# An antibody Fv against a helix-turn-helix domain

The target is a helix-turn-helix domain-containing protein from Actinomycetes.

Target sequence: MSEAADRNPRVRLTSSSETGRAALATTDAAYYIGLAPATLKKWRVTGDGPPYVKIGTRIVYLVEDLHAWLLAHRIK

The site spans two helices and the loop and strand between them. The binder is an antibody Fv, numbered sequentially along each chain rather than by an antibody scheme.

Starting binder: VH: EVQLEESGPELVKPGASVKISCKASGYTLTLFYTNWLRQKPGQGLEWIGWVMRDNTNYNEKFKDKATLTADTSSSIVYMHLSSLTSDDNAVYFCTRRFGLSGLDYWGEGTLLTVSS VL: DILMTQTPLSLPVSLGDQASISCRSSQSLEDILGNNLLEWYLQKPGQSPTLLIYKASIRASGVPDRFSGSGSGTDFTLKISRVEAEDLGVYYCFQKVQLPPTFGAGTKLEVK

None of these binders has been made or tested; all structures and binding effects are computed. Each variant is compared with the parent sequence, the best design up to that point.

## Around the first helix and the loop

The first substitution is light-chain L33V, in CDR-L1, where leucine rests against target W43. It is predicted to hurt binding. Valine keeps no steady contact, although heavy-chain Y33 gains one with target P51. The shorter side chain probably cannot reach the tryptophan.

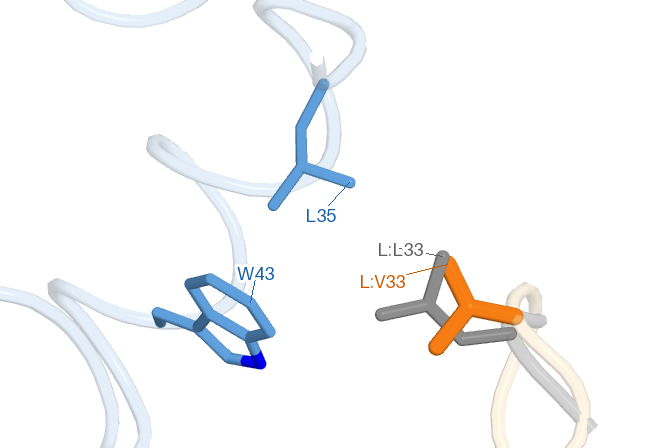
Light-chain L33V near target L35 and W43, with the old side chain gray, the new one orange and target residues blue. These views use one predicted model apiece and draw its polar contacts as dashes; the text counts only contacts that most of the models share.

Heavy-chain Y33M changes a CDR-H1 tyrosine that lies against target G47 and hydrogen-bonds to the backbone of P50. Predicted affinity falls sharply, and the model cannot place the binder reliably. Methionine lacks both the flat ring and the hydroxyl, which likely suit this exposed stretch of backbone.

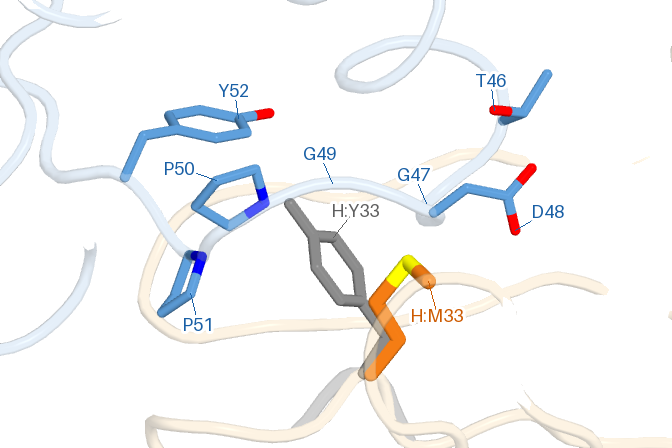
Heavy-chain Y33M, overlaid on the parent pose, beside target T46 through Y52.

In CDR-H2, heavy-chain W50D replaces a tryptophan that covers target T46 and G47 and hydrogen-bonds to the V45 backbone. The prediction is a large decline from the parent sequence, with no dependable binding arrangement. Aspartate probably leaves a gap, and it cannot donate tryptophan's hydrogen bond.

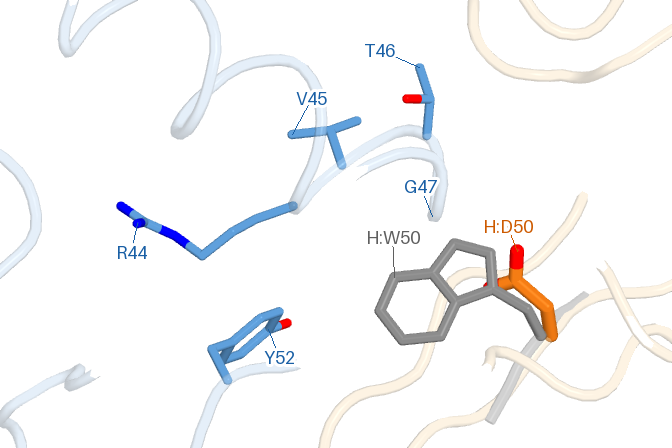
Heavy-chain W50D, overlaid on the parent pose, near target V45, T46 and G47.

Heavy-chain N55, also in CDR-H2, touches target Y52 and hydrogen-bonds to its backbone. The modelled effect of N55Y on binding is a large reduction. The complex becomes uncertain, perhaps because a bulky ring cannot reproduce the short amide's bond.

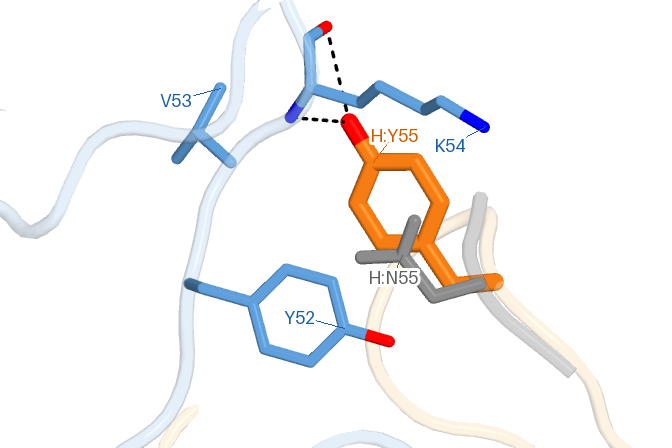
Heavy-chain N55Y beside target Y52, V53 and K54.

Light-chain L99R alters a CDR-L3 leucine that sits against target V45. It is predicted to hurt binding badly, and no convincing complex emerges. A long, charged side chain is probably a poor partner for this hydrophobic spot.

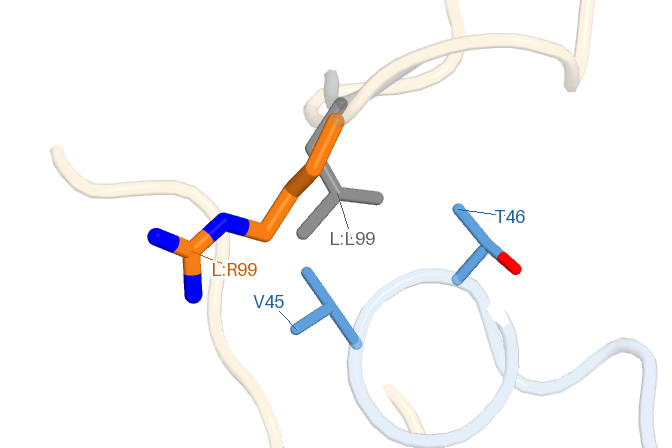
Light-chain L99R near target V45 and T46.

Heavy-chain Y33V revisits the tyrosine over target G47 and P50. Expected affinity drops steeply, and the binder's placement is again doubtful. Neither valine nor methionine replaces tyrosine, suggesting that hydrophobicity alone is insufficient, though the ring and hydroxyl are not tested separately.

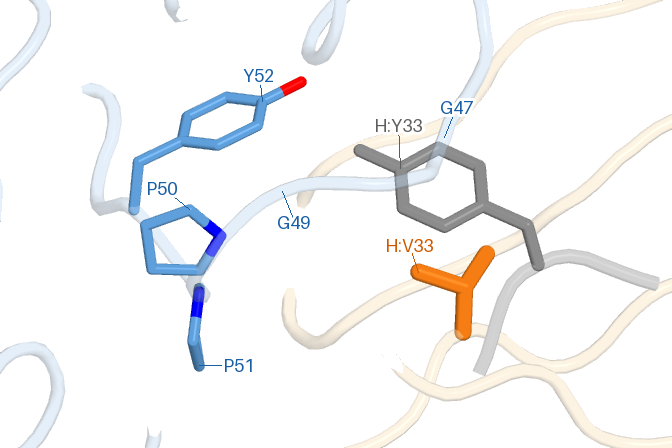
Heavy-chain Y33V near target G47, P50 and P51.

## The light-chain side of the interface

Light-chain K55Y changes a CDR-L2 lysine with no persistent target contact. The computed result is a large decline, without a trustworthy pose. The contacts do not explain it.

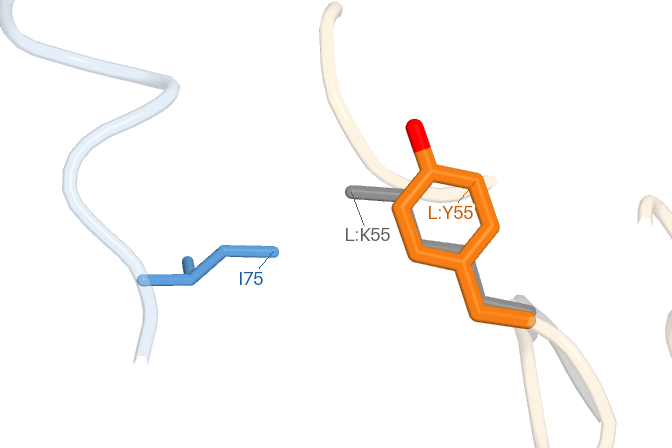
Light-chain K55Y, overlaid on the parent pose, near target I75.

Light-chain K96, in CDR-L3, forms a salt bridge with target D48. The predicted effect of K96L is a large reduction in binding, and the model settles on no clear complex. Leucine offers the carboxylate neither charge nor a hydrogen bond, plausibly leaving it partly unsatisfied.

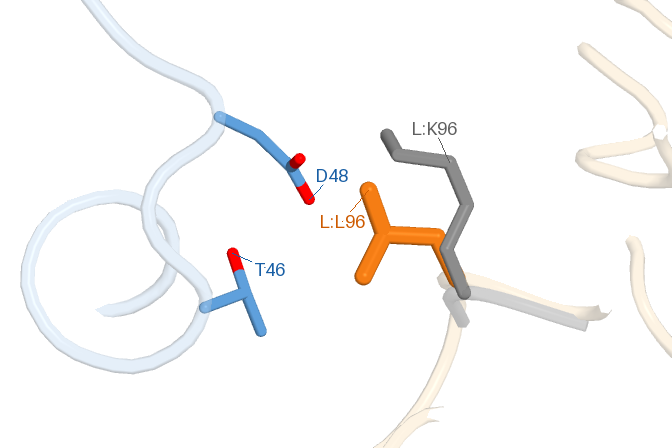
Light-chain K96L, overlaid on the parent pose, near target T46 and D48.

Across the interface, heavy-chain W50S replaces the tryptophan spanning target V45 to G47. This is predicted to hurt binding severely, with no reliable pose. Serine is uncharged, so the loss with aspartate is unlikely to reflect charge alone. Both probably remove too much contact surface.

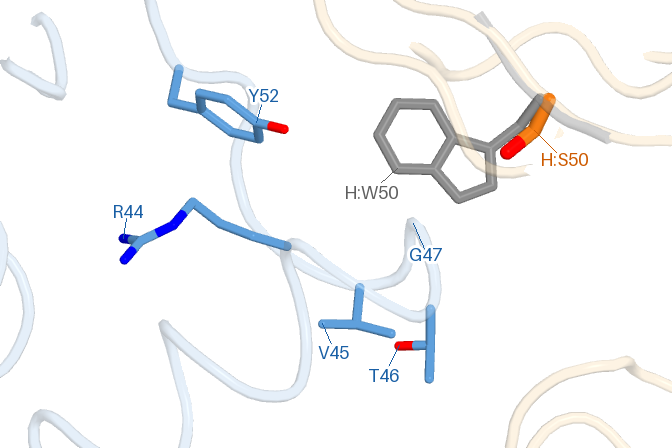
Heavy-chain W50S, overlaid on the parent pose, near target V45, T46 and G47.

Light-chain K96H returns to the lysine paired with target D48. Predicted affinity rises, and this variant becomes the parent sequence. Histidine hydrogen-bonds to D48 in place of the salt bridge. Taken with leucine, this suggests that the position needs a polar partner for the aspartate, but not necessarily a full charge. Heavy-chain R97 already supplies one, and histidine's more rigid side chain may be easier to hold in place.

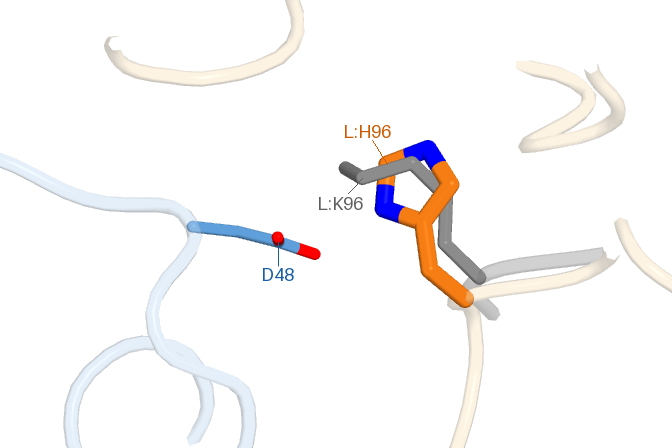
Light-chain K96H beside target D48.

Light-chain P101G changes a CDR-L3 proline that makes no steady target contact. The prediction is a steep decline from the new parent sequence, with the binder's position unresolved. No lost contact accounts for this; glycine may loosen the loop carrying light-chain H96 and L99.

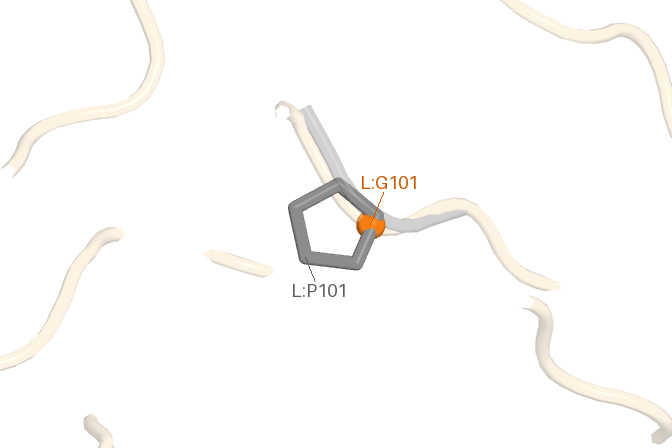
Light-chain P101G, overlaid on the parent pose, with no target residue close enough to draw.

## The second helix and the strand

Heavy-chain G99, in CDR-H3, only grazes target D48, W69 and H73. The modelled effect of G99S is an improvement in binding, and it is carried forward alongside light-chain K96H. Serine nestles against W69 and H73 and hydrogen-bonds to H73, while heavy-chain L31 gains contacts with target P51 and A68. A small polar side chain seems to use space that glycine leaves empty.

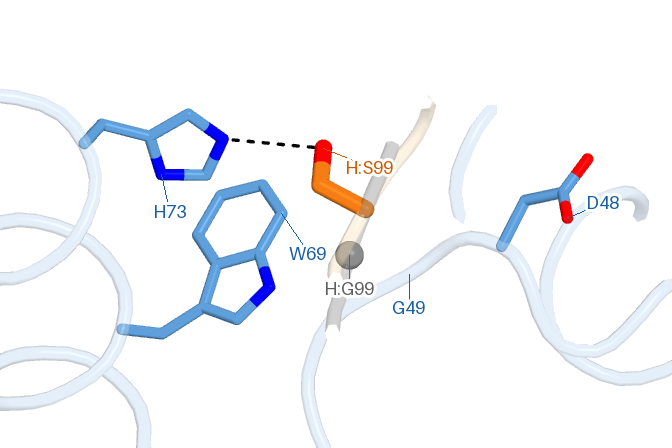
Heavy-chain G99S near target D48, W69 and H73.

Heavy-chain N55T changes the asparagine bonded to the backbone of target Y52. It is predicted to hurt binding greatly. Threonine touches Y52 and K54 but loses the backbone bond. Heavy-chain S99 gains a hydrogen bond to target W69 but loses its packing against H73, and heavy-chain L31 loses its new contacts. With tyrosine also disfavored, asparagine's particular reach and bonding geometry appear important.

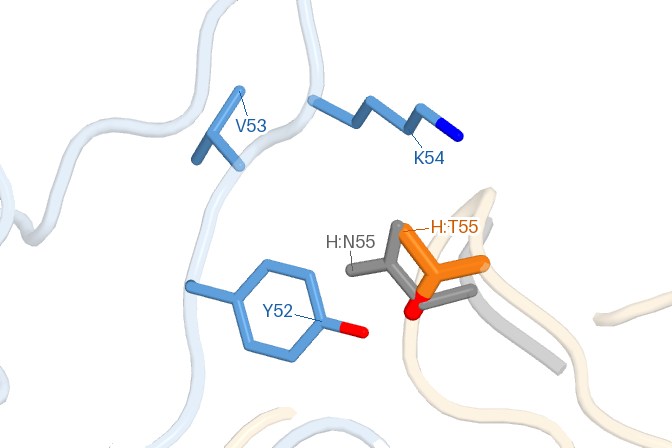
Heavy-chain N55T beside target Y52, V53 and K54.

Heavy-chain R53Q replaces a CDR-H2 arginine that lies against target V53 and forms a salt bridge with D65. Expected affinity falls sharply, and no credible pose remains. Glutamine is shorter and neutral, so it probably cannot maintain this anchor.

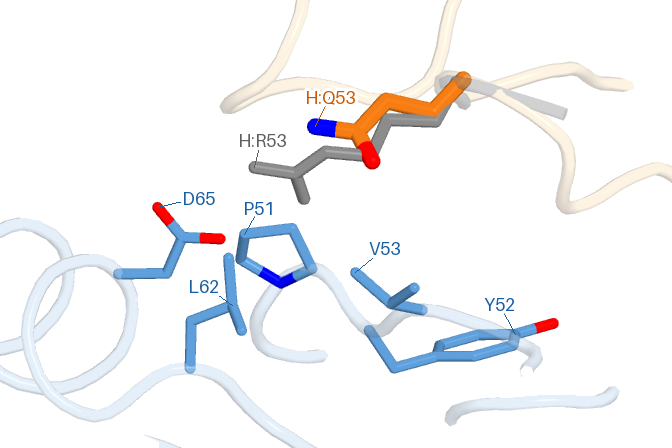
Heavy-chain R53Q, overlaid on the parent pose, near target V53 and D65.

Heavy-chain M52N changes the neighboring methionine, which contacts target P51 and Y52. Predicted binding improves on the parent sequence, and the substitution is kept. Asparagine only brushes those residues. Heavy-chain W50 gains packing against target V45, while heavy-chain L31 loses contact with P51. The smaller residue may let the tryptophan settle closer, but the contacts do not clearly explain the gain.

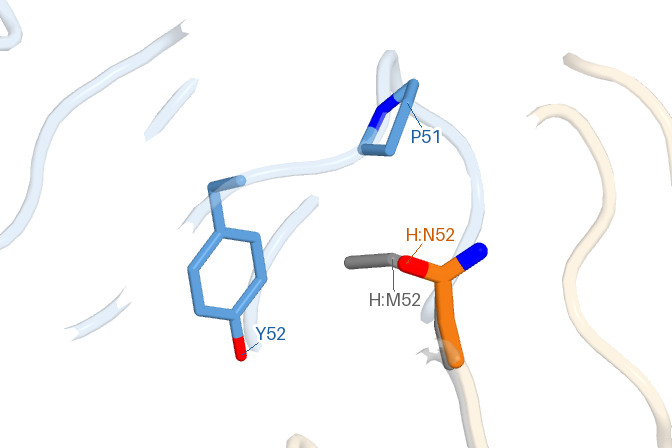
Heavy-chain M52N beside target P51 and Y52.

## The whole interface

The best design combines heavy-chain M52N+G99S with light-chain K96H. It is predicted to bind far better than the starting binder, and its interface is modelled with confidence.

Final binder: VH: EVQLEESGPELVKPGASVKISCKASGYTLTLFYTNWLRQKPGQGLEWIGWVNRDNTNYNEKFKDKATLTADTSSSIVYMHLSSLTSDDNAVYFCTRRFSLSGLDYWGEGTLLTVSS VL: DILMTQTPLSLPVSLGDQASISCRSSQSLEDILGNNLLEWYLQKPGQSPTLLIYKASIRASGVPDRFSGSGSGTDFTLKISRVEAEDLGVYYCFQHVQLPPTFGAGTKLEVK

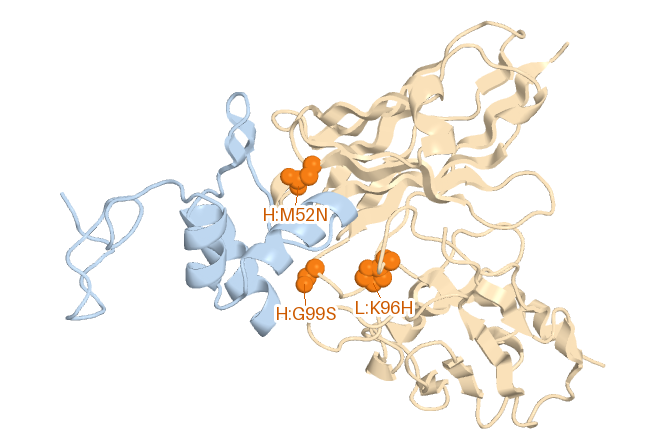
The final complex, with the target pale blue, the binder pale orange and side chains that differ from the start as orange spheres.

The predictions favor large aromatic residues over target V45 to P51, where heavy-chain Y33 and W50 combine packing with backbone hydrogen bonds. They also favor asparagine at heavy-chain 55 for the target Y52 backbone, arginine at heavy-chain 53 for target D65, and leucines at light-chain 33 and 99 for target W43 and V45.

Target D48 is best served by histidine at light-chain 96, alongside heavy-chain R97. Serine at heavy-chain 99 suits target W69 and H73, and asparagine is preferred to methionine at heavy-chain 52. Heavy-chain F98 and L100 add packing, and heavy-chain D104 pairs with target K76, but these positions are not varied.

The predictions argue against shrinking the aromatic anchors, putting charge against target V45, or removing polar partners from target D48 and D65. Light-chain K55 and P101 are also best retained, even though neither holds a steady contact with the target.